Researcher: The target is an ACB domain-containing protein, with this sequence: MQFDKAAGDVKKLKSLPSDSDLLELYALFKQATVGDSDPSKAPGFLDLKGKAKFEAWTKKKGLSKEDAQKAYIAKVEQLIASIGLQ

The starting minibinder is: SLSYKEKRRMILNALQEAWIVAFMNDDSDEEFEEALNRVIAVAYRLGIKDAEELKAQVKRFKKELDERIKRRK

Predicted complex (target, then binder):
């Protein structure tokens, strides 16, 4: 499966993934498309959702964009198997 | 031709897709609202009478997920 197809398939899942799975997908997506998070761009202290997303992304620090793409694809394949595509 | 139920399901799916896109791209609440309103405009043209209720359902789901995400940290 290619990365672009996996990103499209996430939108076509039969139901929305859990909050945990959504954060993992987000983190891998950002690592794959941007690379390592930048601490100077961390969200403000009142943005609790942004902080959770940034923290999840930061945990992927050090993964190459290629390895993050592979991990993203694997995660989407797992979700397709468990949730199904519409 | 598509049935009313099929059109309504398509609108709900489009609203959920807008949410996923907004989440992944770090869209603002304003950008998300604008994306939902574009889908709602289509829903009105398709004759979906409860379009605002469908929008409200997706927004409630988003709010519930946002709260779970906030509490993880």
């Amino acid at each position: 499966m290619q990365f672009d197809k996996a990103a499209g398939d996430v939108k076509k899942l039969k139901s929305l993934p859990s909050d945990s799975d959504l954060l993992e997908l987000y983190a891998l997506f950002k690592q794959a498309t941007v690379g390592d998070s930048d601490p100077s761009k961390a969200p403000g202290f009142l943005d609790l959702k942004g902080k959770a997303k940034f923290e999840a992304w930061t945990k992927k620090k050090g993964l190459s964009k290629e390895d993050a793409q592979k991990a993203y694809i694997a995660k989407v394949e797992q979700l397709i198997a468990s949730i199904g595509l519409q | 031709s598509l049935s009313y139920k099929e059109k309504r399901r398509m609108i709900l799916n489009a609203l959920q897709e807008a949410w996923i896109v907004a989440f992944m791209n770090d869209d603002s609440d304003e950008e998300f609202e604008e994306a939902l309103n574009r889908v709602i405009a289509v829903a009105y043209r398709l004759g979906i009478k409860d379009a605002e209720e469908l929008k409200a359902q997706v927004k409630r789901f988003k709010k519930e997920l946002d709260e779970r995400i906030k509490r993880r940290k």

Modeller: All the structures and binding outcomes we discuss are computed predictions, and none comes from an experiment.

Researcher: What does R72->H in the binder do in the first round?

Modeller: It is predicted to be neutral, so the baseline, our best design so far, keeps R72. From binder helix 3, either side chain rests against target S20 and L23.

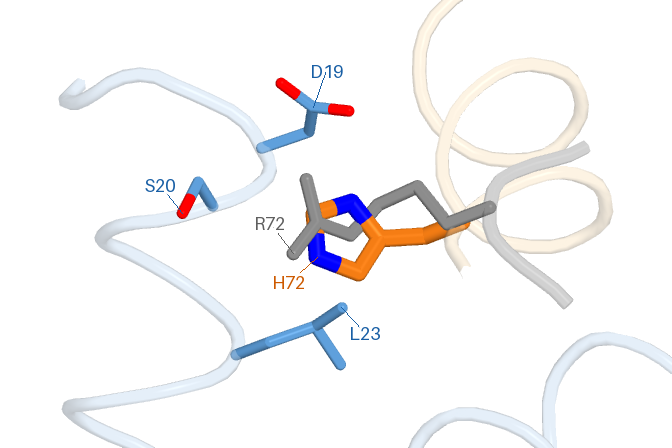
R72->H near target S20 and L23, with the old side chain gray, the new one orange and target residues blue. Each close-up shows one of several predicted models, with close polar atoms joined by dashes; the text follows the consensus of the predictions, so the two can differ.

Researcher: And M24->L, in helix 1?

Modeller: Predicted affinity falls, and M24 stays. Leucine still meets target L25 and Y26, but binder I20 loses target V10 and K11, and binder L65 loses target D19, although binder V21 picks up K11. The branched side chain may seat the helix less well than flexible methionine.

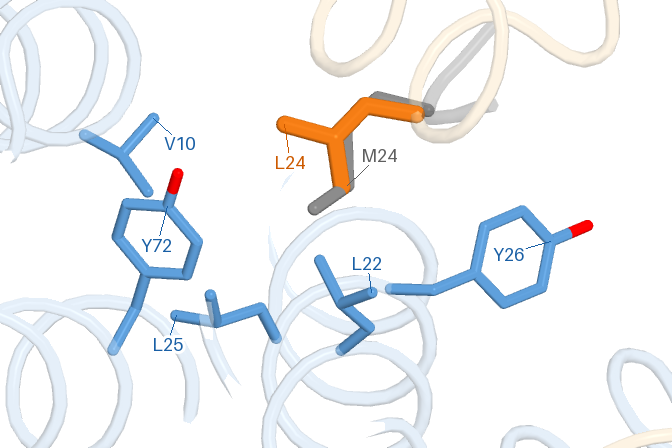
M24->L with target V10, L25 and Y26.

Researcher: What about R9->A, earlier in that helix?

Modeller: Predicted affinity hardly moves, and the baseline stands. Arginine only grazes target Q86, so little seems lost when alanine makes no lasting contact.

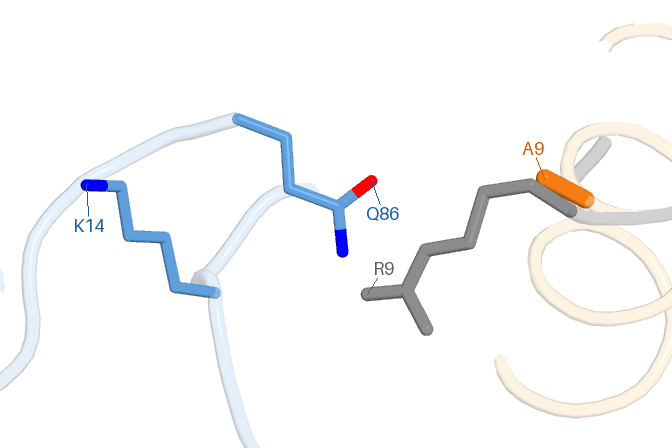
R9->A with target K14 and Q86.

Researcher: How does F23->Q, also in helix 1, fare?

Modeller: It brings a large predicted loss, so F23 remains. The phenylalanine lies against target L22, Y26 and K53, with a backbone hydrogen bond to K53. The glutamine variant cannot be placed reliably on the target, which suggests that a polar amide is a poor substitute for this hydrophobic ring.

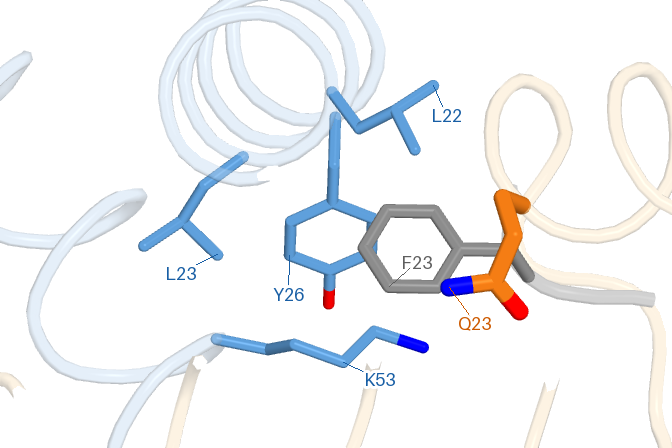
F23->Q with target L22, Y26 and K53.

Researcher: What happens with K73->Q, at the binder's C-terminus?

Modeller: Predicted affinity rises, and Q73 joins the baseline. The lysine sits near target K59, another positive charge. Glutamine instead settles against target L48, K51 and A52 and hydrogen bonds to E55. Both the relief of repulsion and the new contacts plausibly help.

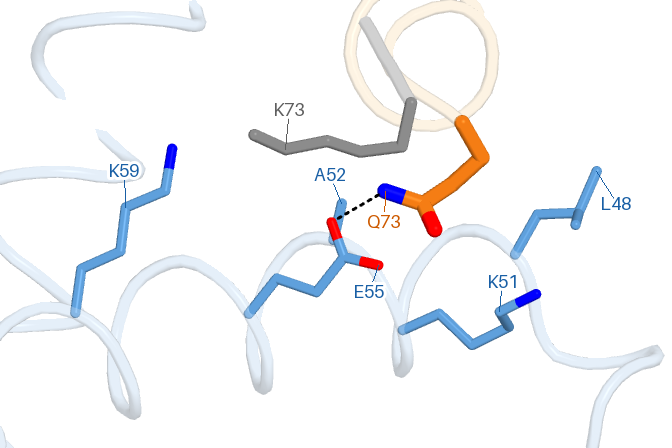
K73->Q with target L48, K51, A52, E55 and K59.

Researcher: And F23->Y together with R72->E?

Modeller: Predicted affinity decreases sharply, and neither is kept. Tyrosine preserves the phenylalanine's contacts. Binder R72 has a salt bridge to target D19 in this baseline and touches S20 and L23, whereas glutamate finds no stable partner. Binder I69, K70 and Q73 also lose target L23, K49 and K51, respectively. Repulsion from D19 or a poorly accommodated tyrosine hydroxyl could be responsible, but this round cannot separate them.

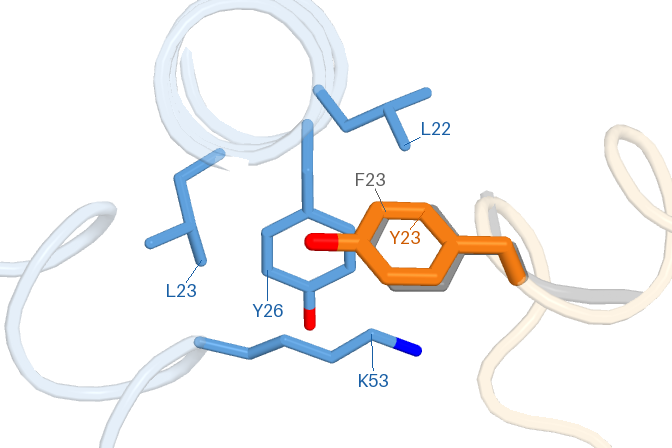
F23->Y with target L22, Y26 and K53.

Researcher: What does R68->N do in helix 3?

Modeller: It is predicted to be harmful, so R68 stays. Both residues touch target D19, and the contacts alone don't explain the difference. A positive charge may simply suit that acidic neighbour better.

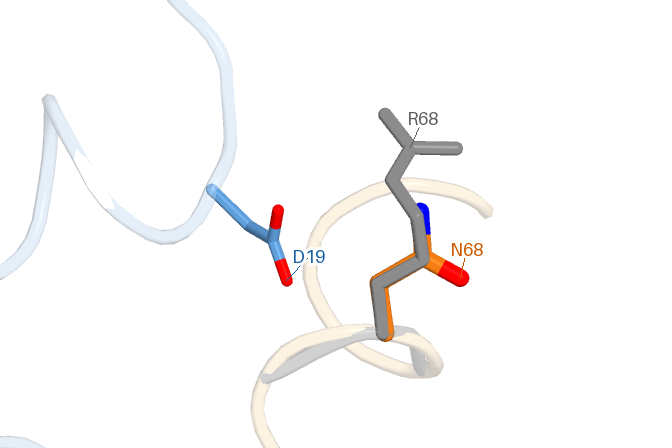
R68->N beside target D19.

Researcher: And K70->A, further along?

Modeller: That is a predicted gain, and A70 is carried forward. Lysine lies against target L48 and K49, while alanine here touches only L48. Elsewhere, binder Q16 gains target L16, binder L65 loses target D19 and L22, and binder R68 loses D19. Removing a positive charge beside target K49 may outweigh those losses.

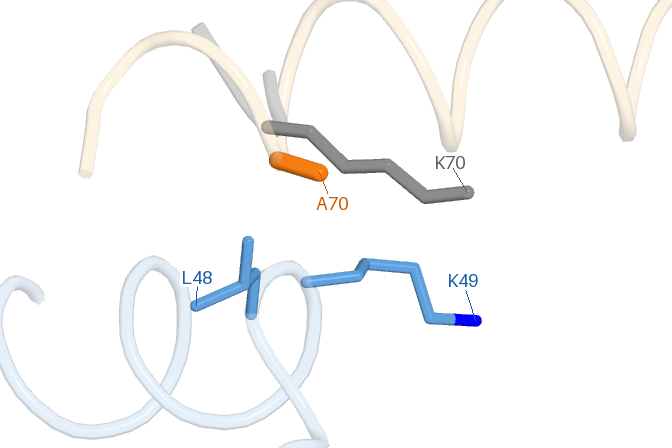
K70->A with target L48 and K49.

Researcher: How about E17->D, in helix 1?

Modeller: Predicted affinity is about the same, and E17 remains. The shorter aspartate still touches target K11 but gives up the salt bridge to K12, and binder N13 loses its hydrogen bond to target Q86. Neither link appears decisive.

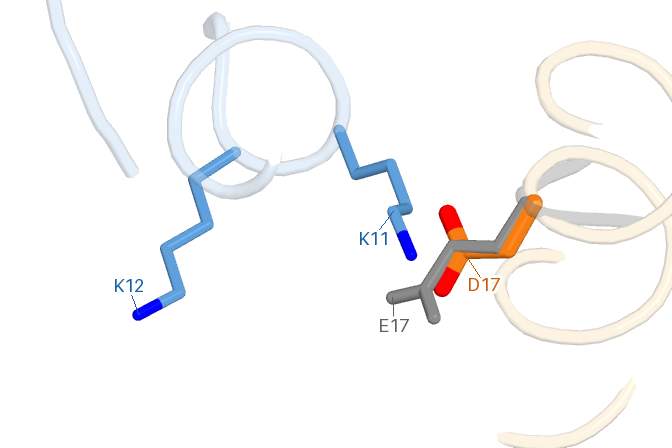
E17->D with target K11 and K12.

Researcher: What comes of I69->V, in helix 3?

Modeller: Predicted affinity decreases, so the baseline keeps I69. Valine reaches the same target residues, L23 and K49. Binder L65 even regains target D19 and L22, and binder R72 forms a salt bridge with D19. The contacts offer no clear cause, though the smaller side chain may fill the space less well.

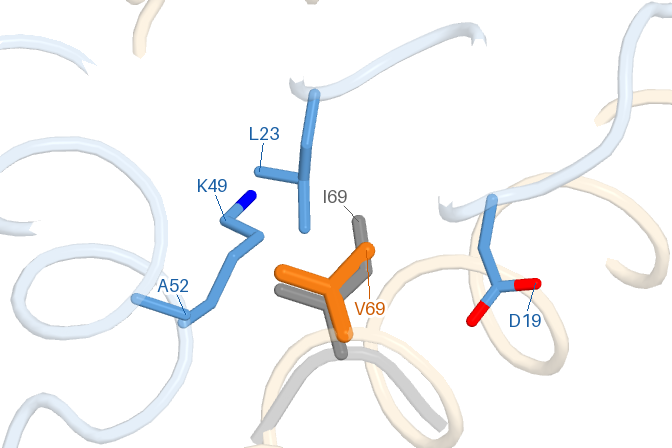
I69->V with target D19, L23 and K49.

Researcher: And I20->L, in helix 1?

Modeller: This replacement is predicted to be harmless, but it isn't adopted. Leucine retains target V10 and K11 and lets go of L16. Binder L65 gains target D19 and L22, while binder N13 loses its hydrogen bond to target Q86, so the changes may cancel.

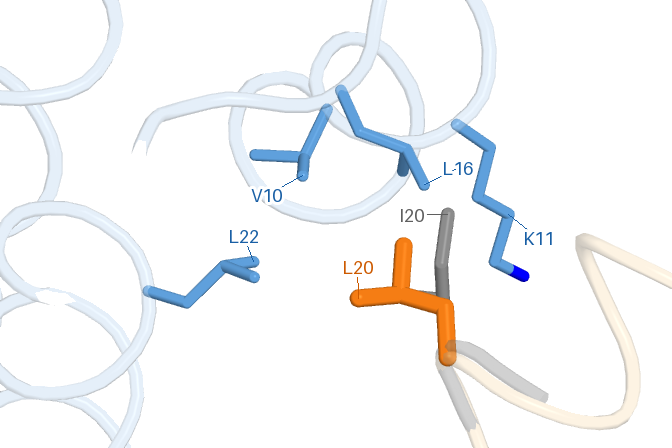
I20->L with target V10, K11 and L16.

Researcher: What about its neighbour, W19->I, combined with I20->F?

Modeller: Predicted affinity increases, and both enter the baseline. Binder position 19 keeps target L16 but gives up L22. The new phenylalanine holds target V10, K11 and L16 and extends to L22 and L25. Binder Q16 adds contact with target S15 and a hydrogen bond to the L13 backbone, and binder N13 leans on target Q86. Shifting the aromatic bulk may fill this hydrophobic patch better, but neither replacement can be credited alone.

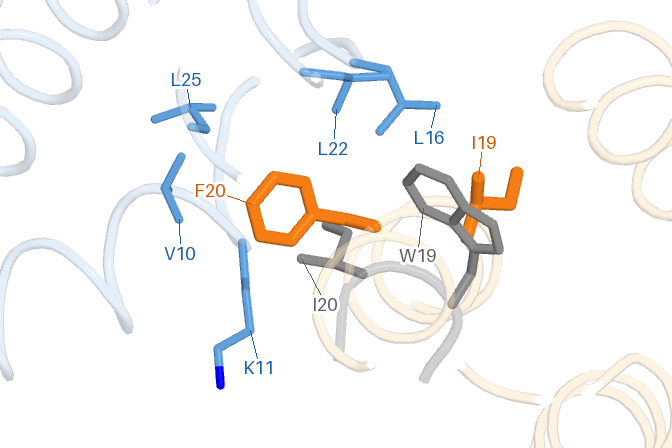
W19->I and I20->F with target V10, K11, L16, L22 and L25.

Researcher: How do N25->P in helix 1 and D66->E in helix 3 fare together?

Modeller: The pair is predicted to be strongly deleterious and is dropped. Binder N25 has no persistent target contact, while proline touches target F29. Either acid at binder position 66 forms a salt bridge with target K49, and binder R72 loses its hydrogen bond to target S20. Proline, which lacks a backbone NH, may distort the helix end, though the glutamate could also contribute.

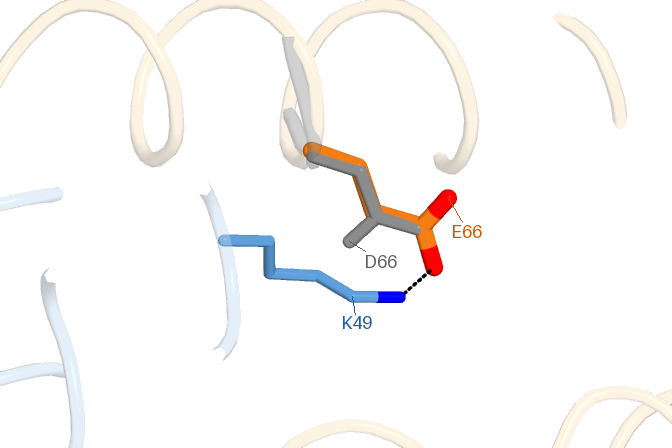
D66->E beside target K49.

Researcher: And D66->N?

Modeller: Predicted affinity holds roughly level, and D66 stays. Asparagine remains against target K49 without the salt bridge, suggesting the charge is dispensable. Binder R72 still touches target S20 but no longer hydrogen bonds to it.

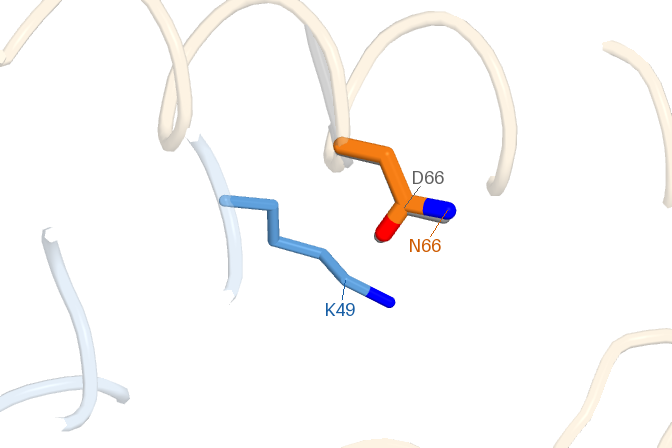
D66->N beside target K49.

Researcher: What does D66->F do with R72->K?

Modeller: Predicted affinity falls, and neither is carried forward. Phenylalanine loses the salt bridge and only brushes target K49, while the new lysine trades target S20 and L23 for D19. Binder I69 loses target K49 and binder Q73 loses target L48, although the like charges of binder K62 and target K49 are no longer close. Helix 3 may sit less snugly.

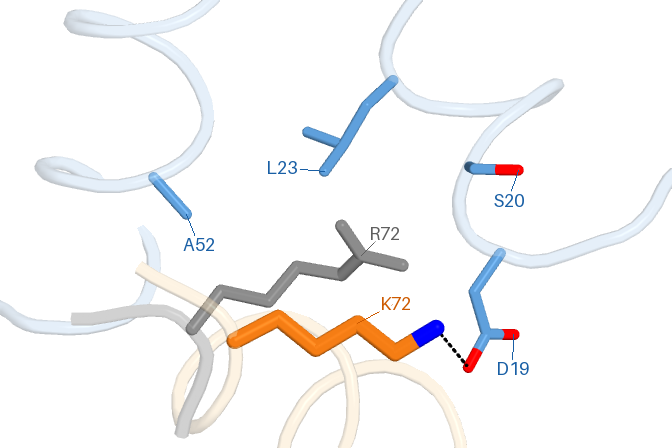
R72->K, from the paired replacement, with target D19, S20 and L23.

Researcher: And R72->K by itself?

Modeller: It is predicted to be neutral, leaving the baseline unchanged. Lysine keeps target L23 and loses the hydrogen bond to S20. That points to D66->F, alone or in combination, as the source of the previous round's predicted loss.

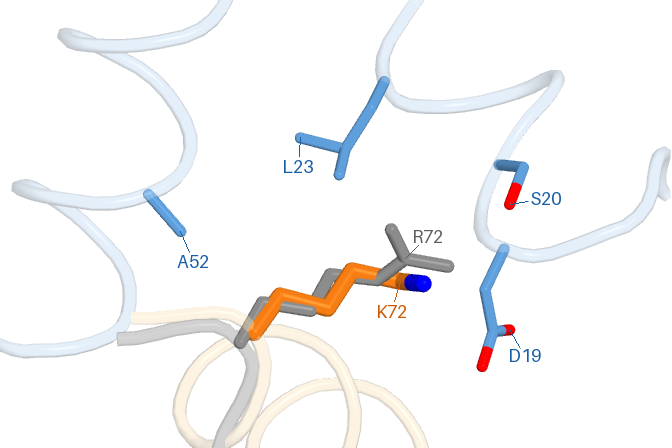
R72->K with target D19, S20 and L23.

Researcher: What about Q16->Y, in helix 1?

Modeller: There is no clear predicted gain or loss, so Q16 stays. Glutamine hydrogen bonds to the target L13 backbone and touches S15 and L16, whereas tyrosine just skims L16. The contacts don't explain why this is tolerated.

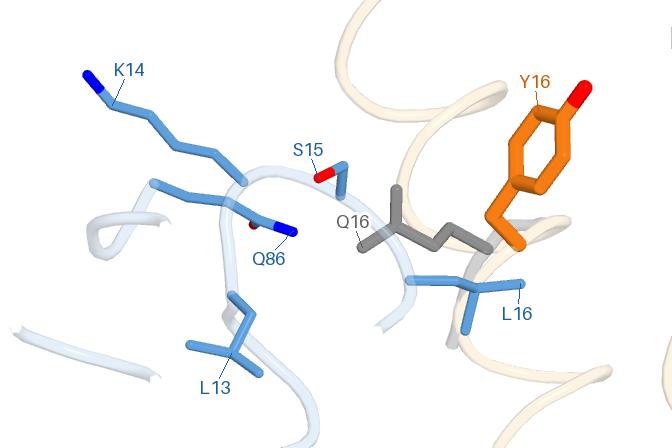
Q16->Y with target L13, S15 and L16.

Researcher: Which design is best overall?

Modeller: The one carrying W19->I, I20->F, K70->A and K73->Q, a large predicted gain over the start, with a confidently modelled interface: SLSYKEKRRMILNALQEAIFVAFMNDDSDEEFEEALNRVIAVAYRLGIKDAEELKAQVKRFKKELDERIARRQ

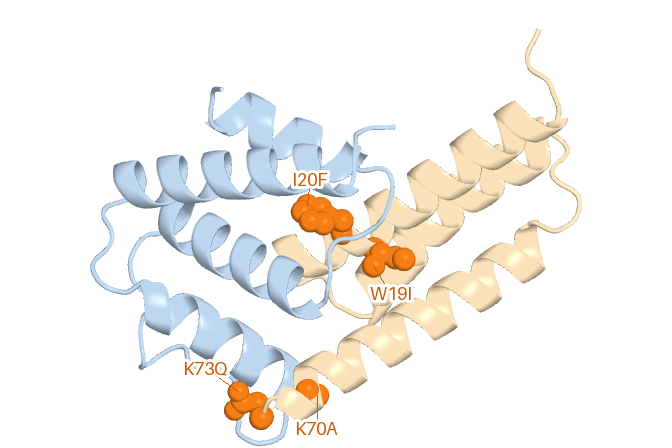
The final complex, with the target pale blue, the binder pale orange and side chains that differ from the start as orange spheres.

Researcher: So what does this target want from a binder?

Modeller: The predictions favor a hydrophobic face on binder helix 1 covering target V10, L16, L22, L25 and Y26. That means phenylalanine at binder position 23, methionine over leucine at 24, and phenylalanine at 20 paired with isoleucine at 19. Next to that face, binder D26 forms salt bridges with target K30 and K53, though no round tests it.

Along helix 3 and the tail, they favor arginine at 68 beside target D19, isoleucine over valine at 69 against target L23 and K49, and uncharged residues near the target's lysines, namely alanine at 70 and glutamine at 73. Binder positions 9, 16, 17, 66 and 72 each tolerate some change.

They weigh most clearly against glutamine at 23. Tyrosine at 23 with glutamate at 72, and proline at 25 with glutamate at 66, are strongly disfavored as pairs, and a bulky ring at 66 is probably best avoided too.